Binder variants against mitochondrial CCA tRNA nucleotidyltransferase 1

The target was mitochondrial CCA tRNA nucleotidyltransferase 1 from Euteleostomi.

Target sequence: MILGLPVNGSLEELKRVWKNAQHRNPKPMTILSALFRGPDDVNKLDLRVKISREEKNLGLFLVKHRRDLRKADDEADSLKPFRDYIIDSREPDVQSRICELLKYQGEEQLLAEMEKWSIPRFPVSGHDLRKMGITSGKEIGAILQTLRDLWKKSGYQIDKDELLKDVKNL

Starting binder: MSDAAKQFVDFLRRLFKRIPPSDPEDKKAFEEMAKELEEEFRKAADSGDEELFEVFLKFLAVLKEFVLK

Computed backbone of the complex, before any changes:
Amino acid sequence: MILGLPVNGSLEELKRVWKNAQHRNPKPMTILSALFRGPDDVNKLDLRVKISREEKNLGLFLVKHRRDLRKADDEADSLKPFRDYIIDSREPDVQSRICELLKYQGEEQLLAEMEKWSIPRFPVSGHDLRKMGITSGKEIGAILQTLRDLWKKSGYQIDKDELLKDVKNL
Amino acid sequence: MSDAAKQFVDFLRRLFKRIPPSDPEDKKAFEEMAKELEEEFRKAADSGDEELFEVFLKFLAVLKEFVLK
Repeated sequence: MILGLPVNGSLEELKRVWKNAQHRNPKPMTILSALFRGPDDVNKLDLRVKISREEKNLGLFLVKHRRDLRKADDEADSLKPFRDYIIDSREPDVQSRICELLKYQGEEQLLAEMEKWSIPRFPVSGHDLRKMGITSGKEIGAILQTLRDLWKKSGYQIDKDELLKDVKNL
Repeated sequence: MSDAAKQFVDFLRRLFKRIPPSDPEDKKAFEEMAKELEEEFRKAADSGDEELFEVFLKFLAVLKEFVLK
């Protein structure tokens, strides 16, 4: 033990992340996050040092997802869990955080694919449903979620007209 | 030293400027330790991964002592 720290736990994660990411232009927080045990460590750092909002959001994201948000082994598109996450979040910075997660995990090929990926736009809005006579906000929200799930399942390929065909049967 | 190592050192410098305790003796000790870590990191970045990991371990000890616990 050095300085009272357990050597084999934090050092192994740090080793892995440094080897995975060092040649892929990682943000410093991506490397530092290897030392964090959980979200409390990110919050303690922010409380003491007042890191930027972007740095805090990245640290919290990595600690939360580094083990559980992973490539799909049973899909033709290995990136599908990541693409779905980005689409569901509806935030512009989430794709950048997913790229940092891929650096953290050592997914070099998937990182290159994600960096090229343009977020597809979901083609249906509440306005489209209102034009069809659906005026309840709750019903609109439920229908949009159903259509969104179908669109995601298709690999983001179904257009507006195709999605709207079955709305009357709901 | 790689671009990733340079960016990380610059990041550590920024963090360590904002960590020092209010007590003057502790502040001085922290600043001396931070200078030593920065120099060790710079030397280790030219040496290889094993020396970098030793410096990262020292950085973790500082974070645990002054920030995380």

Every structure and outcome here was computed, with effects judged by comparing predicted complexes rather than by measurement.

1. Q7K/F59Y gave a better predicted binder than the starting design. In the binder's first helix, Gln7 had only grazed target Asn25, Pro26 and Pro28. Lys7 hydrogen-bonded to Asn25 and the Pro26 backbone and lay against Pro28, plausibly because lysine offers a donor at the end of a long hydrocarbon stem. Binder position 59, in the third helix, had no lasting target contact as Phe or Tyr, while binder Glu36 picked up target Leu3. Lys7 seemed the likelier contributor, though it was not tested alone. This variant became the baseline.

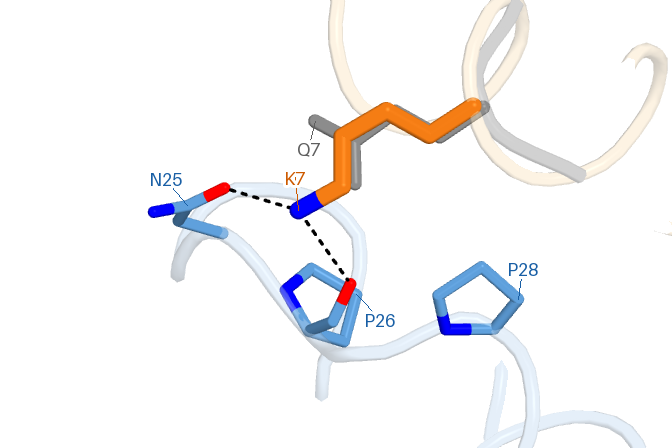
Q7K beside target Asn25, Pro26 and Pro28, with the old side chain in gray, the new one in orange and target residues in blue. The close-ups each come from a single predicted structure, whose polar contacts are dashed; the text goes by what most predictions agree on, which may be fewer bonds.

2. A5L/K64I was predicted to weaken binding. Leu5, in the binder's first helix, rested on target Trp18 just as Ala5 had. In the third helix, Ile64 kept the lysine's contact with target Leu35 but not with Asn8. Elsewhere, binder Arg14 lost its salt bridge to target Glu55, and the binder's Ile19 backbone lost its hydrogen bond to target Arg48. Those indirect losses may have mattered, but could not be traced to either replacement. The baseline stayed.

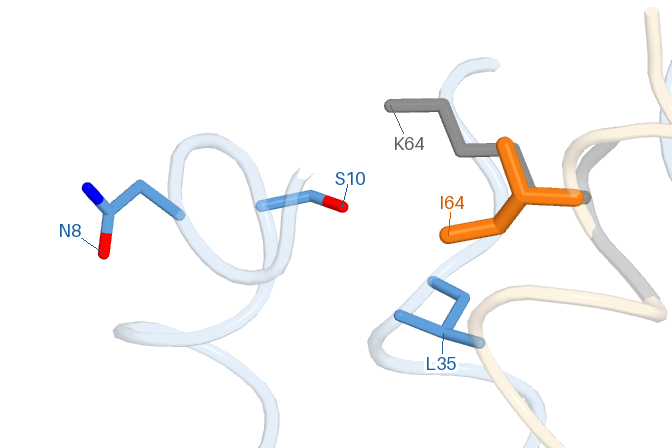
K64I with target Asn8, Ser10 and Leu35.

3. P21I/K69N was predicted to be advantageous. Both positions lay in binder loops. Pro21 had skimmed target Arg48, whereas Ile21 made no persistent contact. At the binder's C-terminus, the backbone hydrogen bond from residue 69 moved from target Lys44 to Arg48. Binder Pro20 settled against Arg48 as Ile19 lost its bond there, and binder Arg18 switched its hydrogen bond from the backbone of target Val49 to that of Lys50. The benefit may thus have come from rearranged loops more than from the new side chains touching anything. Both replacements were carried forward.

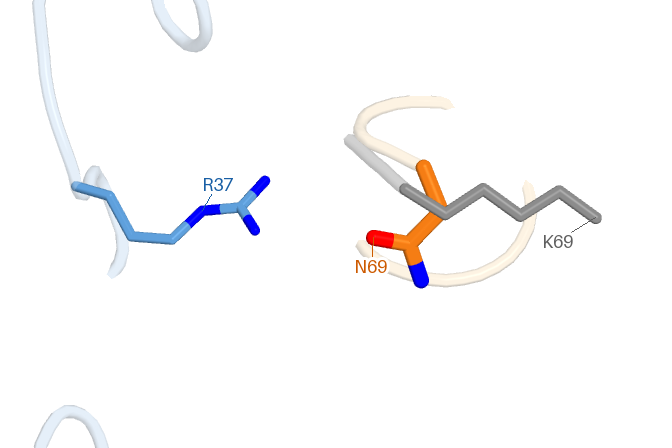
K69N with target Arg37.

4. R42K/F56T was a poorer predicted binder and was dropped. Position 42, in the binder's second helix, had no stable target contact as Arg or Lys. In the third helix, Phe56 had leaned on target Trp18, and Thr56 did not. Binder Ala4 also left Trp18, while Phe8 gained it. Threonine is β-branched and a mediocre helix former, which offers one possible explanation, but the contacts alone did not establish the cause.

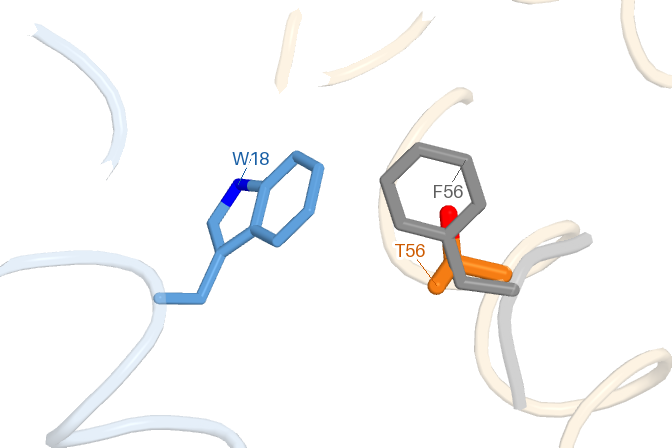
F56T with target Trp18.

5. F8Y/F56Y/V67A was predicted to be damaging. Phe8, in the binder's first helix, had nestled against target Pro28, Ile31 and Leu32. Tyr8 kept Pro28 and hydrogen-bonded to the target's Pro26 backbone, but left the aliphatic residues. Binder Tyr56 moved from target Trp18 to Ile31. Ala67, late in the third helix, retained a backbone bond to target Arg48 without the valine's packing against Leu45, Arg48 and Val49. Trading nonpolar contact for a hydrogen bond at position 8 may have been costly, though no replacement was isolated. None was kept.

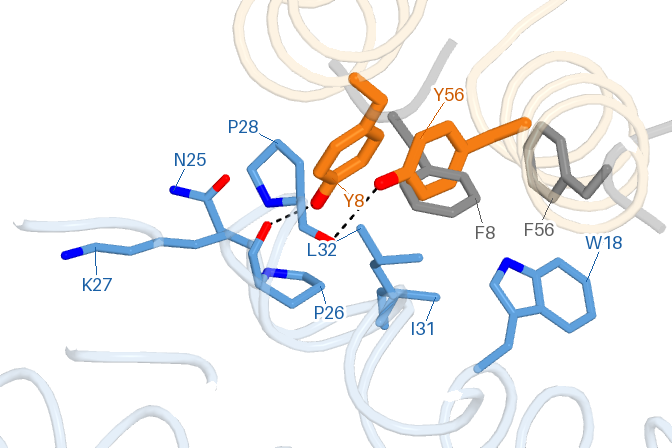
F8Y and F56Y with target residues including Trp18, Pro26, Pro28, Ile31 and Leu32.

6. F8H/L68V was predicted to bind more weakly than the baseline. Binder His8 touched target Trp18, Pro26, Pro28 and Ile31 but no longer Leu32. At the end of the third helix, Leu68 had contacted target Leu35, Phe36 and Asp41, with a backbone hydrogen bond to Lys44; the shorter Val68 held only Asp41. A more polar ring and a shorter side chain probably covered these largely hydrophobic patches less well. The variant was set aside.

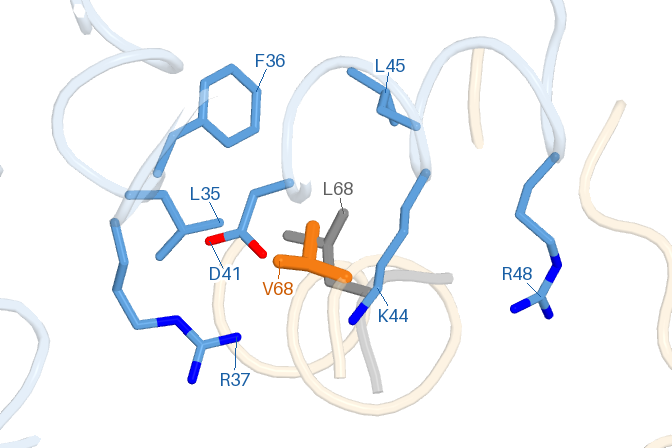
L68V with target residues including Leu35, Phe36, Asp41 and Lys44.

7. F56L/V62T was predicted to be tolerated, with about the same result as the baseline. Binder Leu56 still met target Trp18, suggesting that an aromatic ring was unnecessary there. Further along the third helix, Thr62 gave up the valine's contact with target Ile2, and binder Glu65 parted from target Leu5. These contacts with the target's N-terminal stretch appeared dispensable in this combination. The baseline was retained.

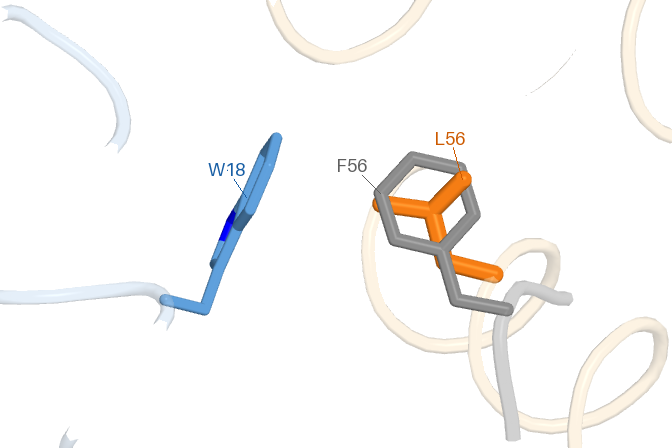
F56L with target Trp18.

8. L57F/K58W made a poorer predicted binder. In the binder's third helix, Phe57 kept the leucine's contact with target Leu11 and added Ile2. Its neighbour Lys58 had lain along target Ile2 and Leu3, whereas Trp58 touched only Leu3. So small a change in contacts did not explain the result, although adjacent bulky rings or the lost charge might have been unfavorable. Neither replacement was adopted.

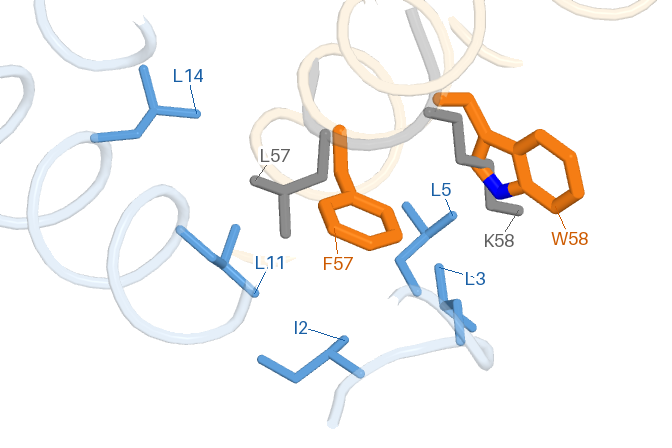
L57F and K58W with target Ile2, Leu3, Leu5, Leu11 and Leu14.

9. E54F/L63V left predicted binding essentially unchanged. Position 54, in the binder's third helix, did not engage the target as Glu or Phe, so the new ring had nothing evident to offer. Binder Leu63 had touched target Leu32 and Leu45, and Val63 touched Leu35 instead, while binder Phe53 gained target Leu11. One set of hydrophobic contacts apparently made up for another. The baseline stood.

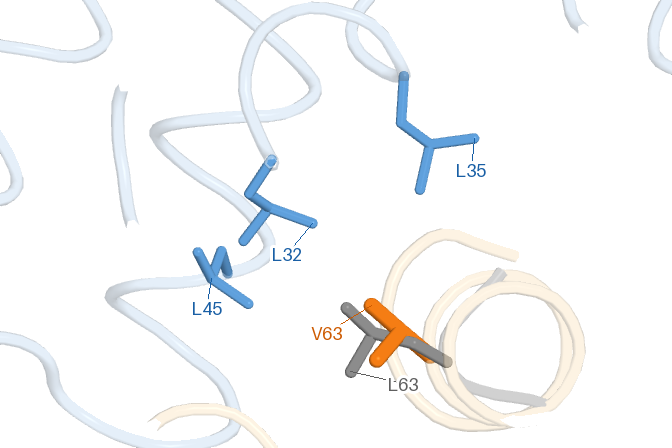
L63V with target Leu32, Leu35 and Leu45.

10. A5L/K58G was predicted to weaken binding and was discarded. Binder Leu5 again found no partner beyond target Trp18. Gly58 lost the lysine's packing against target Ile2 and Leu3, merely brushing Ile2, and the backbone of binder Asn69 released target Arg48. Glycine may have loosened the third helix. However, A5L had now appeared in two poorer variants, so it remained an equally reasonable suspect.

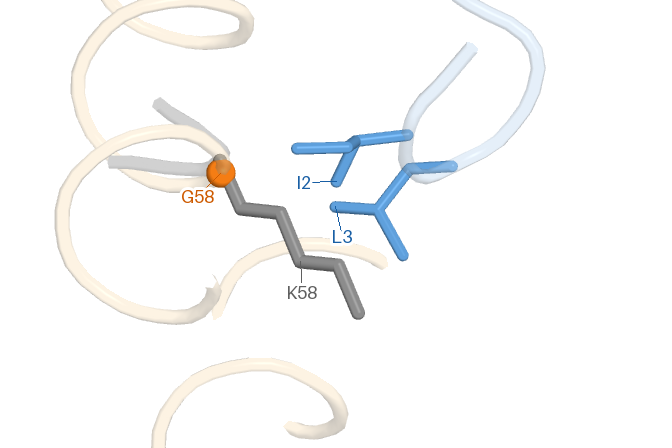
K58G with target Ile2 and Leu3.

11. F11W/P20E was predicted to be neutral. In the binder's first helix, Trp11 preserved the phenylalanine's contacts with target Pro28, Met29 and Leu32 and added a hydrogen bond to Glu55. In the following loop, Glu20 replaced the proline's packing against target Arg48 with a hydrogen bond between backbones. Meanwhile, binder Arg14 lost its salt bridge to Glu55, and binder Arg18 its bond to the target's Lys50 backbone. The polar gains and losses may simply have cancelled, and the baseline was kept.

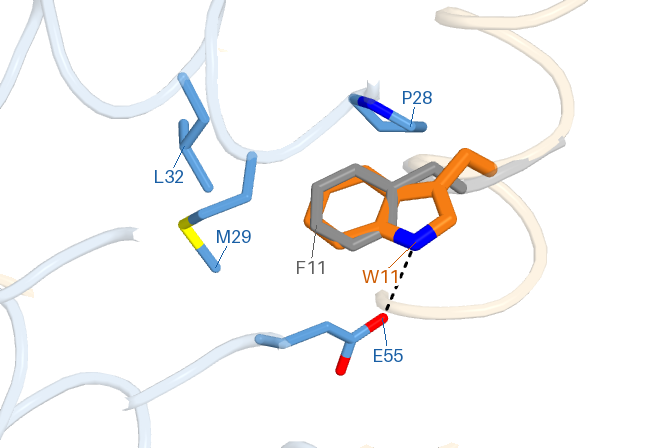
F11W with target Pro28, Met29, Leu32 and Glu55.

12. F8V/L68H was a far poorer predicted binder. Binder Val8 reached target Pro28 and Ile31 but not Leu32. His68 hydrogen-bonded to the backbone of target Leu35 and lay against Arg37, abandoning the leucine's packing against Leu35, Phe36 and Asp41. Binder Val67 also lost its backbone bond to target Arg48. As in variant 6, reducing hydrophobic bulk at both positions probably hurt, though their shares could not be separated. The baseline did not change.

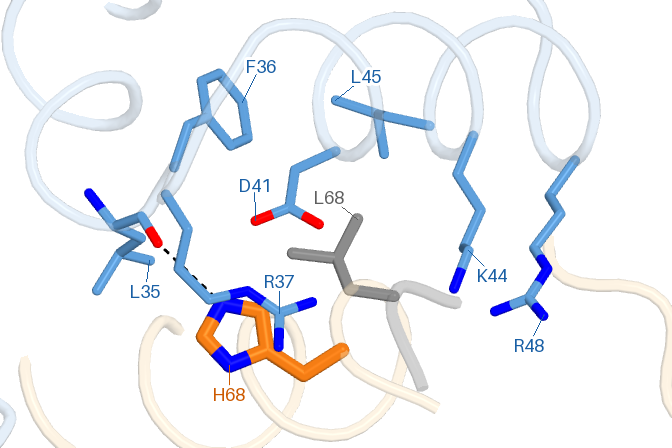
L68H with target residues including Leu35, Phe36, Arg37 and Asp41.

13. F53G/V67Y/L68V was predicted to be severely damaging. All three replacements lay in the binder's third helix. Phe53 had covered target Leu14, Lys15 and Trp18, and glycine left nothing to do so. Tyr67 only grazed target Arg48, without the valine's packing or backbone bond, and Val68 had no lasting target contact. The binder also shifted on the target, consistent with the helix losing its hold near both ends at once. Nothing was carried forward.

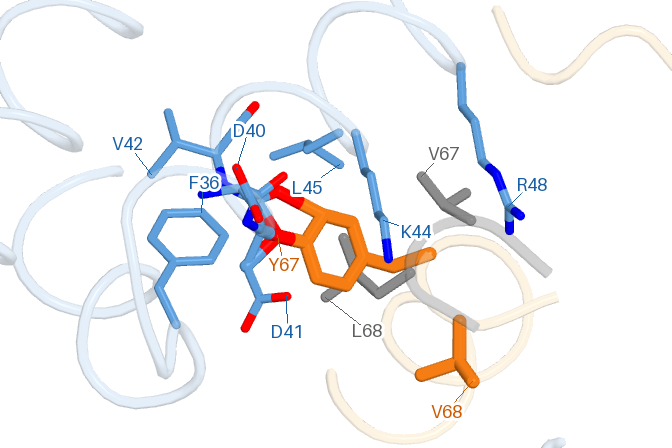
V67Y and L68V with target residues including Phe36, Asp41, Lys44, Leu45 and Arg48.

14. F56A/V67A was predicted to be tolerated, without displacing the baseline. Binder Ala56 no longer touched target Trp18, while Ala67 shed the packing against target Leu45, Arg48 and Val49 but preserved the backbone bond to Arg48. Neither original side chain seemed essential, perhaps because alanine supports a helix well. This argued against blaming variant 4 simply on the missing Phe56 ring, or variant 5 on V67A alone.

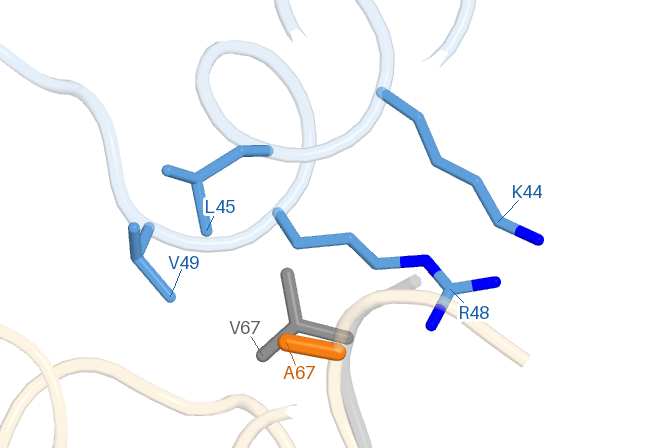
V67A with target Lys44, Leu45, Arg48 and Val49.

15. L15G/E36R was predicted to weaken binding greatly. Leu15, in the binder's first helix, had rested on target Val49, which Gly15 hardly reached. Binder position 36, in the second helix, had no regular target contact before or after. Binder Pro20 also came away from target Arg48, and binder Leu68 from target Leu35. Glycine plausibly left a cavity and a less stable helix, though the charge reversal could also have disturbed the binder. The variant was not kept.

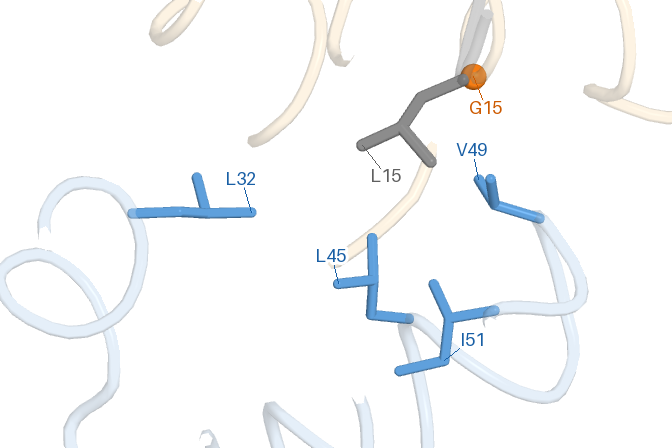
L15G with target Leu32, Leu45, Val49 and Ile51.

16. L37T/A45E/K64I was predicted to strengthen binding. In the binder's second helix, Thr37 gave up the leucine's contact with target Ile2, and Glu45 lightly touched target Trp18 and Gln22, which Ala45 had not. Binder Lys64 had only skimmed target Ser10 and Leu35, whereas Ile64 sat against Leu32 and Leu35, a natural match for a nonpolar side chain. The binder repositioned: its Phe41 met target Trp18 as Phe56 left, and its Glu50 and Glu54 formed salt bridges with target Lys15. Since K64I had also been part of the poorer variant 2, its value may have depended on context. All three replacements entered the baseline.

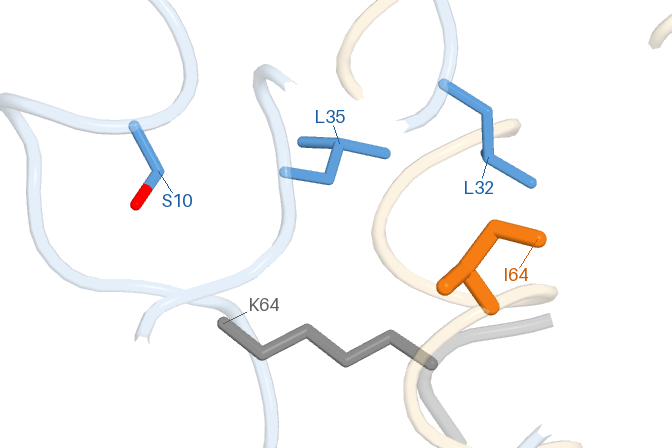
K64I with target Ser10, Leu32 and Leu35.

17. F66T/N69D produced a much poorer predicted binder and was rejected. Position 66, in the binder's third helix, made only glancing contact with target Arg48 as Phe or Thr, and terminal Asp69 lost the asparagine's similarly faint touch. These contacts did not account for so large a drop. Phe66 might have supported the binder's own fold, or the added negative charge might have unsettled its C-terminus.

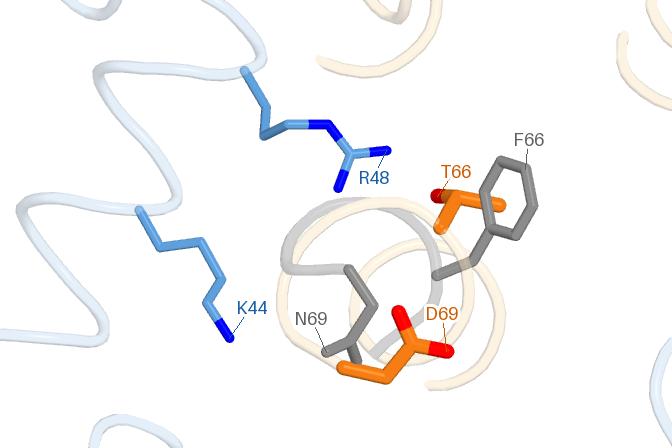
F66T and N69D with target Lys44 and Arg48.

The best design overall was variant 16, carrying Q7K/P21I/L37T/A45E/F59Y/K64I/K69N. It was a far better predicted binder than the start, with a confidently modelled interface.

Final binder: MSDAAKKFVDFLRRLFKRIPISDPEDKKAFEEMAKETEEEFRKAEDSGDEELFEVFLKYLAVLIEFVLN

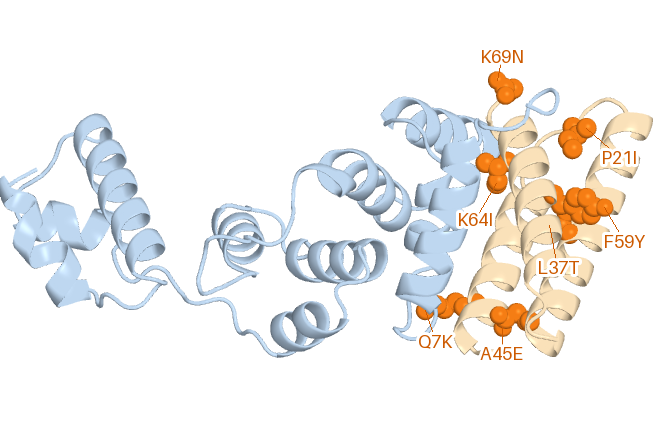
The whole final complex, with the target in pale blue, the binder in pale orange and side chains that differ from the start as orange spheres.

Taken together, the predictions favored a hydrophobic face built mainly from the binder's first and third helices. In the first, that meant Phe8 against target Pro28 and Ile31, an aromatic residue at 11 over target Pro28, Met29 and Leu32, and retention of Ala5 and Leu15. In the third, it meant Phe53 on target Lys15 and Trp18, aliphatic residues at 60 and 64 around target Leu35, and Leu68 against target Asp41, Lys44 and Leu45. Phe41, from the second helix, added cover for target Trp18.

Around that face, the favored design placed binder Lys7 at target Asn25 and Pro26, Arg14 at target Glu55, Arg18 at the target's Lys50 backbone, Glu50 and Glu54 at target Lys15, and Glu65 at target Arg37. Either Val or Ala at binder position 67 preserved the backbone bond to target Arg48, and position 56 accepted Leu or Ala.

The predictions disfavored variants with glycine in the binder's helices, smaller or more polar residues at 8 and 68, bulky rings at 57 and 58 or at 67, and the F66T/N69D pair. New hydrogen bonds did not rescue variants that gave up hydrophobic contact at 8 or 68. Because every variant combined replacements, each preference at a single position remained an inference.